# Nanobody replacements against demethylrebeccamycin-D-glucose O-methyltransferase

A methionine on a beta strand marks the binding site on demethylrebeccamycin-D-glucose O-methyltransferase, a surface of strands, loops and a stretch of helix. All structures and binding effects described here come from computation, and none has been measured.

Target sequence: MTKTRIIETNQGIQGELNVTVYDQMMKRLRDKGWMETSQIIKSGIDKGLALEVGPGPGYLGLEWLKKTSNTQLMALDVSPDMIQLAEKNAQEYGLYQRVSYVLGNALSMPFEDEMYDAVFSSGSLHEWEEPQKVFNEINRVLKPGGLYFIGDLRRDMNLLLRWFLIWSTKPKEIIPGLITSIQASYTLKEIIDILQESQLQPTSVKKDPIGLSVIGRKVK

Starting nanobody: QLQLVESGGGLVQPGGSLRLSCEASGFGYSIIFTGWYRQAPGKQRELVAFITNKGGTLYADSVKGRFTISRDNAKNTVYLQMNSLRPEDTAIYYCATLAPRRSDPRSARTYWGKGTPVTVSS

The predicted pose of the binder on its target:
Amino acid sequence: MTKTRIIETNQGIQGELNVTVYDQMMKRLRDKGWMETSQIIKSGIDKGLALEVGPGPGYLGLEWLKKTSNTQLMALDVSPDMIQLAEKNAQEYGLYQRVSYVLGNALSMPFEDEMYDAVFSSGSLHEWEEPQKVFNEINRVLKPGGLYFIGDLRRDMNLLLRWFLIWSTKPKEIIPGLITSIQASYTLKEIIDILQESQLQPTSVKKDPIGLSVIGRKVK
Amino acid sequence: QLQLVESGGGLVQPGGSLRLSCEASGFGYSIIFTGWYRQAPGKQRELVAFITNKGGTLYADSVKGRFTISRDNAKNTVYLQMNSLRPEDTAIYYCATLAPRRSDPRSARTYWGKGTPVTVSS
């Protein structure tokens, strides 16, 4: 039986120690090839100006830039500490000129209507205070025909898989935060219901063993 | 006071060139990007080109190879060099800048200039 959702705060990951531990975990995911980079590219997000919502340490966006050409990335995060780290990581990739990190809240994005060819996000959906409002902001900032990819953990993953995920996670200091994120994540049914109250009309809403993804194109 | 002042527009023959300037004042080093947008009569405003504070650029397909965006940090000015101009480039050209709000540096907004008209006709 899937337990009731436990909401996370809307302030993002803060503090130098917490940011460093999260960076180590995300770097491991990148090194294992477990990031959604290929899925994002295969969905057609491979050119123009993209927005990443909640980049964290920035590895997903940087991997996306590395595997594409003639692309530029804007990335929006509420956490100044995370942005500082993501800028350091962009320098290490040699991609500093191809990404700009913007401090702001996804509930009211500081961008004009129809600015982006694509929007993608991973691991942030469960942190959004009002996810239907963020979906509407994604729709607003996309050009007509623009593409989006939104992925996150899901709360209704198999209990054995949940325990295995927790047991295998390194550095171990991240485990309390991972448990909090799983408890705050949505089920597929909940996301479908929220999407029905939003302006997004996705082509695909799918689950995998530990997560979910929302993929689509802005209707004109 | 945060200000964007466009200049350099005017009347030019097809095939000609113009250089637009967007001078920013009051923003300091906080500008994240500056973009040139244009709006022709009866049409929606569209992005033409932008440049980030780190020198990254992006161009609309309709202007690639003809327009070049650049910046001079010492003058807080962004330029749009427009070559091989065509009648369909006729529009009011607007400069826009993304920068943190003065009242809340934790968020950003887009600031707009008043626009500079460009007419390409024989």
């Amino acid at each position: 039986m899937t337990k009731t959702r436990i909401i996370e705060t809307n302030q993002g990951i803060q503090g130098e120690l917490n940011v460093t531990v999260y960076d180590q975990m995300m770097k491991r995911l990148r090194d294992k090839g477990w990031m959604e980079t290929s899925q994002i590219i295969k969905s057609g997000i491979d050119k123009g100006l993209a927005l990443e919502v909640g980049p964290g340490p920035g590895y997903l966006g940087l991997e996306w830039l590395k595997k594409t050409s003639n692309t530029q990335l804007m990335a929006l995060d509420v956490s100044p500490d995370m942005i500082q780290l993501a800028e350091k990581n962009a320098q290490e990739y040699g991609l500093y000129q191809r990404v700009s990190y913007v401090l702001g809240n996804a509930l009211s994005m500081p961008f004009e209507d129809e600015m982006y060819d694509a929007v993608f996000s991973s691991g942030s959906l469960h942190e959004w205070e009002e996810p239907q409002k963020v979906f509407n902001e994604i729709n607003r900032v996309l050009k007509p025909g623009g593409l989006y990819f939104i992925g996150d953990l899901r709360r209704d993953m198999n209990l054995l898989l949940r325990w295995f995920l927790i047991w295998s996670t390194k550095p171990k200091e991240i485990i309390p935060g991972l448990i909090t994120s799983i408890q705050a994540s949505y089920t597929l049914k909940e996301i479908i219901d929220i999407l029905q109250e939003s302006q997004l009309q996705p082509t695909s809403v799918k689950k995998d063993p530990i997560g979910l993804s929302v993929i689509g194109r802005k209707v004109k | 006071q945060l200000q964007l002042v466009e200049s350099g527009g005017g009347l030019v023959q097809p095939g000609g060139s113009l250089r637009l300037s967007c001078e920013a004042s009051g923003f300091g080093y906080s500008i994240i990007f500056t973009g040139w947008y244009r709006q022709a009569p009866g049409k929606q405003r569209e992005l033409v080109a932008f440049i980030t504070n780190k020198g990254g650029t992006l161009y609309a397909d309709s202007v690639k190879g003809r327009f070049t965006i650049s910046r001079d940090n010492a003058k807080n000015t962004v330029y749009l060099q427009m070559n091989s101009l065509r009648p369909e480039d006729t529009a009011i050209y607007y400069c826009a800048t993304l920068a943190p709000r003065r009242s809340d540096p934790r968020s950003a907004r887009t600031y707009w200039g008043k626009g500079t008209p460009v007419t390409v006709s024989s």

Numbering runs sequentially along each chain, not by an antibody scheme. Each mutant is built from and compared with the reference, the best design so far. Replacements are always in the binder.

## 1. L58I/L98F

Binder L58 in CDR2 rests on target G48, L49 and Q72, and L98 in CDR3 on target P110 and F111. What does L58I/L98F do?

Predicted affinity rises, and this mutant becomes the reference. I58 keeps the same partners, while F98 also reaches target V102. The larger ring may cover this hydrophobic patch better, though the pair alone cannot show which replacement helps.

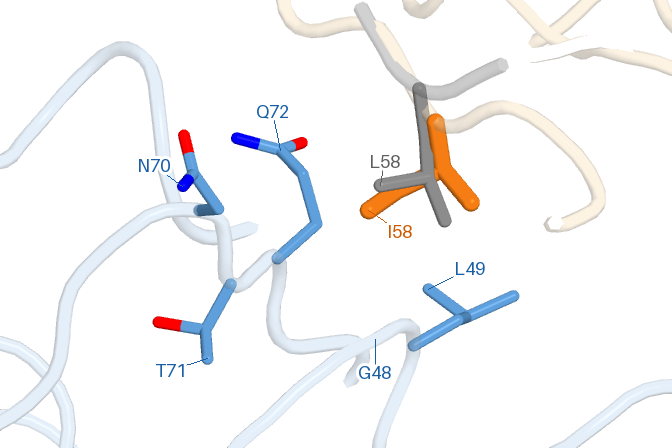
L58I beside target G48, L49 and Q72, with the old side chain gray, the new one orange and target residues blue. Only one of the repeated predictions is pictured each time, with dashes for its possible hydrogen bonds; the discussion ignores those that don't recur across predictions.

## 2. S103D

Binder S103 in CDR3 makes no lasting contact with the target. Does S103D matter?

Predicted affinity falls sharply, and no reliable binding pose emerges. The contacts do not explain why, though the added charge might alter the loop's shape.

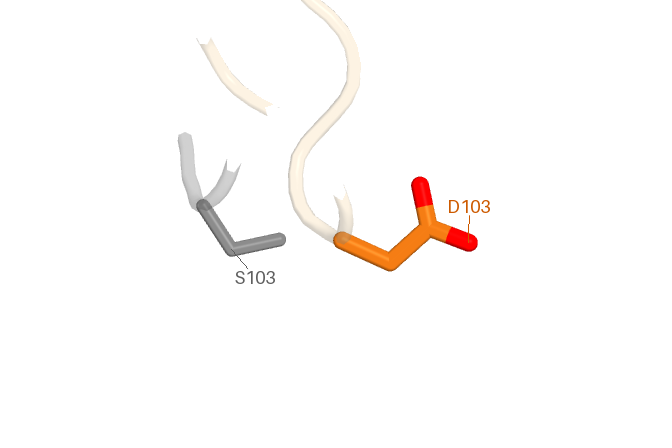
S103D laid onto the earlier pose, with no target residue close enough to draw.

## 3. T52N

Binder T52 in CDR2 only grazes target Q72 and S100. How does T52N fare?

It is computed to be favorable and is carried forward. N52 hydrogen-bonds to target Q72 and the backbone of Q97, probably because its amide reaches polar partners that threonine cannot.

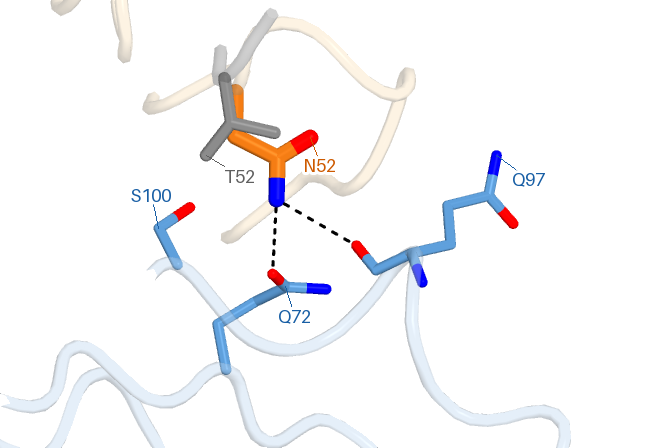
T52N with target Q72, Q97 and S100.

## 4. R106M

Binder R106 in CDR3 lies against target L103 and hydrogen-bonds to the backbone of target V78. What follows from R106M?

Predicted affinity rises, so M106 joins the reference. The hydrogen bond is gone, but methionine touches both target L103 and G104. A flexible, uncharged chain seems to suit this nonpolar spot.

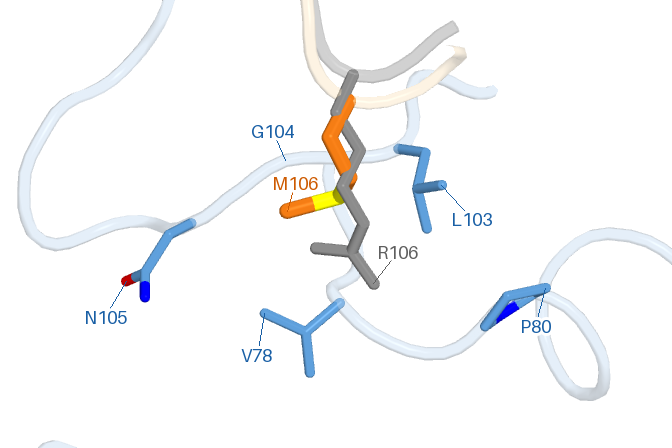
R106M with target V78, L103 and G104.

## 5. I58G/M106L

Binder I58 now contacts target G48, N70, T71 and Q72, while M106 meets target L103 and G104. What happens with I58G/M106L?

The pair is computed to be strongly unfavorable, and the nanobody cannot be placed with confidence. Glycine removes a packing side chain and branched leucine may fit differently from methionine, so either could be responsible.

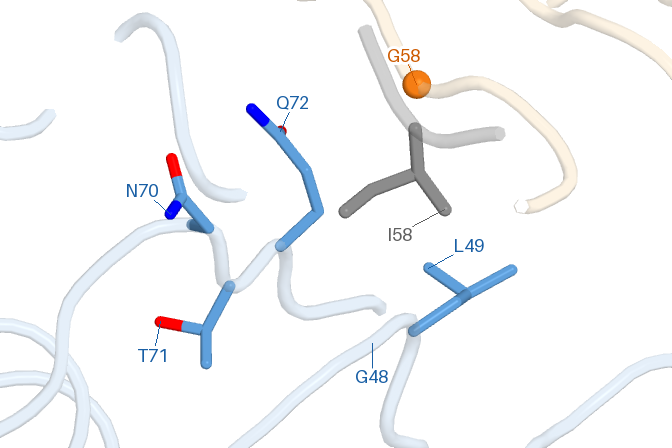
I58G with target G48, N70, T71 and Q72.

## 6. F50A/G56K

In CDR2, binder F50 sits against target L49 and M74, and G56 brushes target Q72 and Q97. What is the effect of F50A/G56K?

There is a large fall in predicted affinity, with no dependable pose. Losing the ring may leave a hydrophobic gap, lysine may crowd the interface, or both.

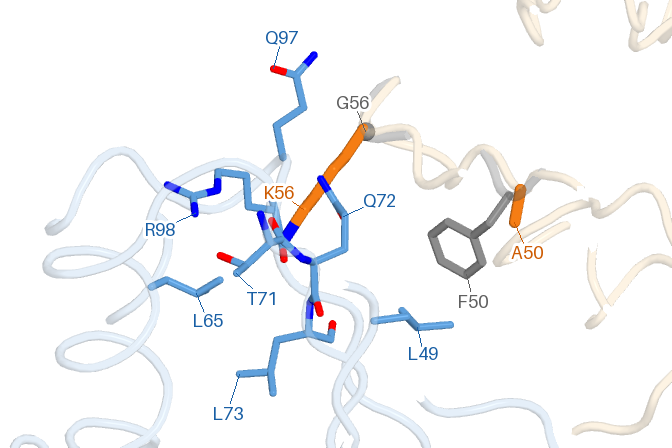
F50A/G56K laid onto the earlier pose, near target L49, Q72 and Q97.

## 7. I32Y/A108L

Binder I32 in CDR1 lightly touches target M74, S100 and V102, and A108 in CDR3 skims target V102 and P110. How do the bulkier side chains of I32Y/A108L fare?

Predicted affinity falls steeply, and the binding geometry becomes uncertain. One or both positions may lack room, since light contact need not mean empty space.

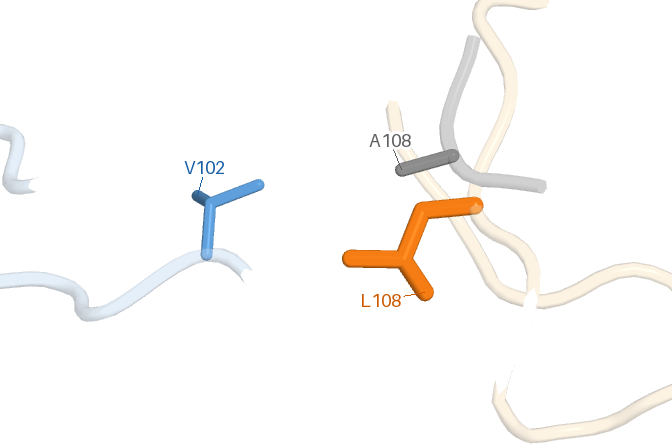
A108L laid onto the earlier pose, beside target V102.

## 8. I58L

Binder I58 lies along target G48, N70, T71 and Q72. What does restoring leucine with I58L do?

Predicted affinity is essentially unchanged, and the reference keeps I58. L58 contacts target G48, L49, T71 and Q72, so either isomer appears to serve. This points to L98F as the likelier source of the first mutant's gain.

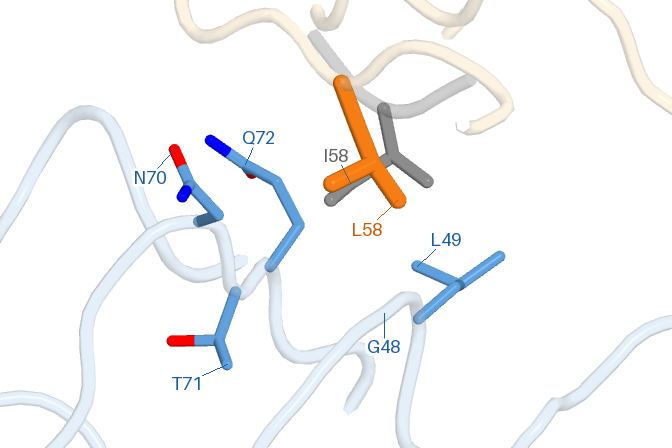
I58L with target G48, L49, T71 and Q72.

## 9. F33Y/K54Y

Binder F33 in CDR1 rests on target M74 and M115. Binder K54 in CDR2 lies against target Y96 and Q97, with backbone-mediated hydrogen bonds to both and to V99. What does F33Y/K54Y bring?

The pair is computed to be favorable and enters the reference. Both tyrosines keep their predecessors' packing partners, and binder F98 gains contact with target M74. The lysine's hydrogen bonds disappear, as does the one from binder N52 to target Q72. Aromatic packing may outweigh these losses, but neither replacement can be credited alone.

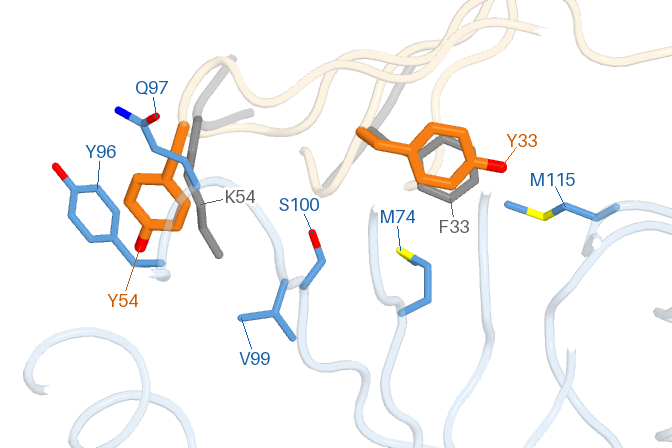
F33Y/K54Y with target M74, M115, Y96 and Q97.

## 10. M106T

Binder M106 covers target L103 and G104. How does M106T compare?

It is computed to be highly unfavorable. T106 touches only target L103, and binder F98 loses target M74, although binder N52 regains its bond to target Q72. Short, polar threonine probably cannot match methionine's nonpolar reach.

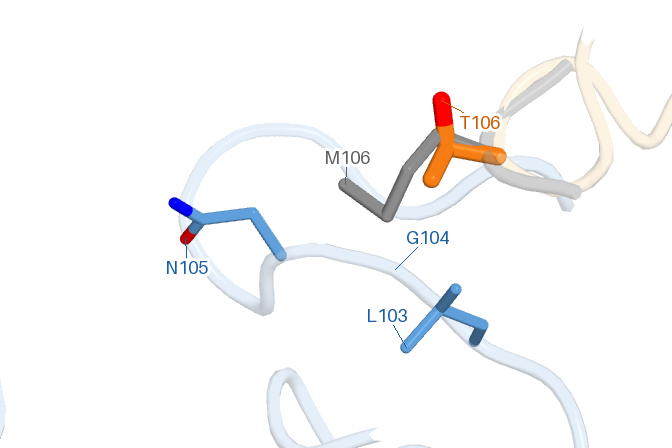
M106T with target L103, G104 and N105.

## 11. Y33S

Binder Y33 leans on target M74 and M115. What changes with Y33S?

Predicted affinity falls. S33 hardly reaches target M74 and loses M115, suggesting that a ring's breadth helps span the two methionines.

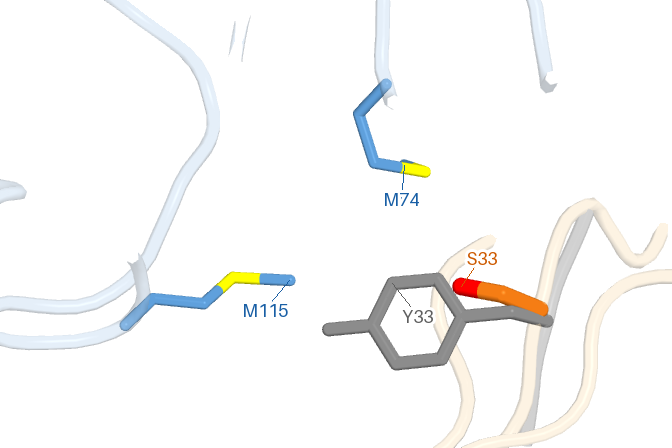
Y33S with target M74 and M115.

## 12. N52A/F98Y

Binder N52 hydrogen-bonds to the backbone of target Q97, and F98 nestles among target M74, V102, P110 and F111. Where does N52A/F98Y lead?

Predicted affinity falls a long way, leaving no trustworthy pose. Alanine cannot make the amide's hydrogen bond, and tyrosine may push a hydroxyl into nonpolar surroundings. The two effects cannot be separated here.

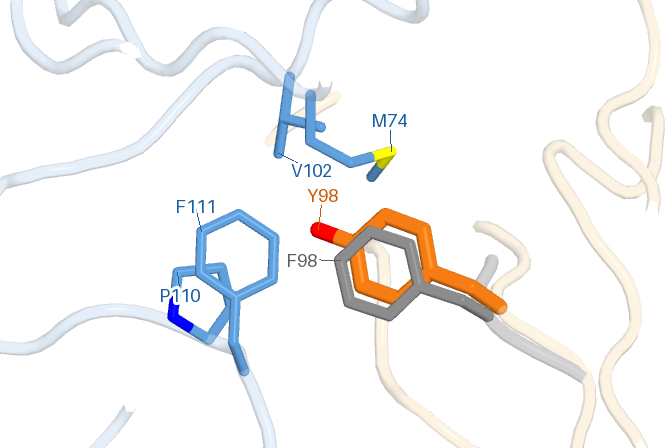
F98Y laid onto the earlier pose, among target M74, V102, P110 and F111.

## 13. F50S/T110Y

Binder F50 contacts target L49, Q72 and M74, while T110 in CDR3 touches and hydrogen-bonds to target E112. What comes of F50S/T110Y?

This mutant is computed to be very unfavorable, and its pose is unresolved. Removing the F50 ring again accompanies a large loss, but tyrosine could also disrupt the contact with target E112.

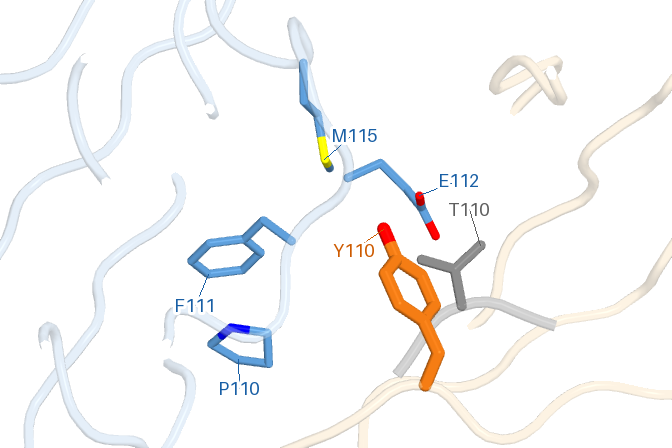
T110Y laid onto the earlier pose, near target P110, F111, E112 and M115.

## 14. G56Y

Binder G56 makes only glancing contact with target Q72 and Q97. What does G56Y do?

Predicted affinity falls markedly. Y56 meets target Q72 and R98 and hydrogen-bonds to the latter, but binder F50 and F98 both lose target M74. The added ring may shift the nanobody away from its central packing.

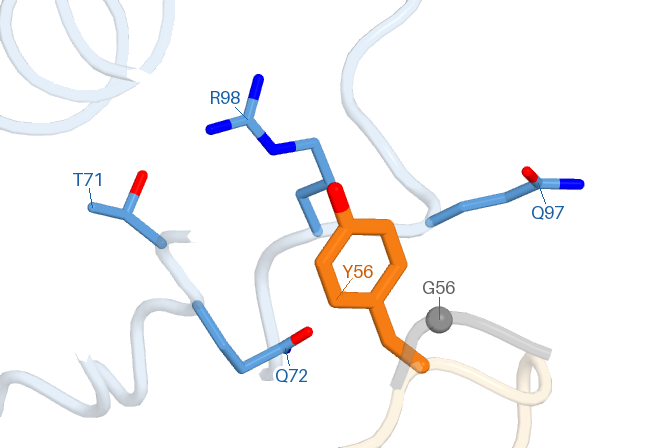
G56Y with target Q72, Q97 and R98.

## The final design and what the target wants

The best design is mutant 9, which carries F33Y/T52N/K54Y/L58I/L98F/R106M. Its predicted affinity is far above that of the start, and its interface is modelled with confidence.

Final sequence: QLQLVESGGGLVQPGGSLRLSCEASGFGYSIIYTGWYRQAPGKQRELVAFINNYGGTIYADSVKGRFTISRDNAKNTVYLQMNSLRPEDTAIYYCATFAPRRSDPMSARTYWGKGTPVTVSS

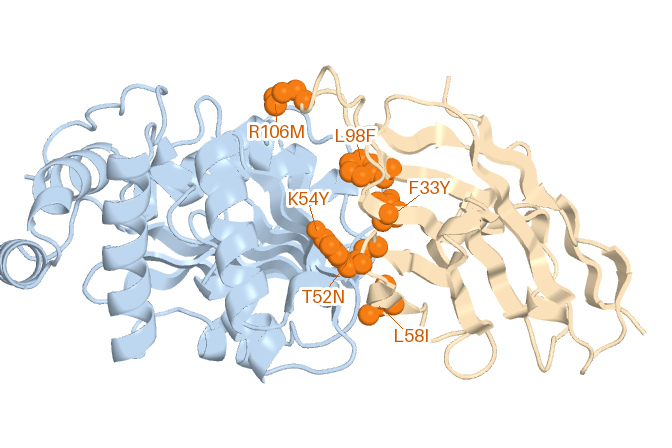
The final complex, with the target pale blue, the binder pale orange and side chains that differ from the start as orange spheres.

The predictions favor aromatic rings at binder positions 33, 50 and 98, surrounding target M74 and extending to its nonpolar neighbors. Around that core, they favor asparagine at binder 52 for the backbone of target Q97, methionine at binder 106 against target L103 and G104, and either isoleucine or leucine at binder 58. The best model also places binder Y54 on target Y96 and Q97, and binder T110 and W112 on target E112.

In the binder, the predictions argue against serine at 33, tyrosine at 56, aspartate at 103 and threonine at 106. Shrinking 50, 52 or 58, enlarging 32, 108 or 110, and adding a hydroxyl at 98 also look risky, though that evidence comes only from paired replacements.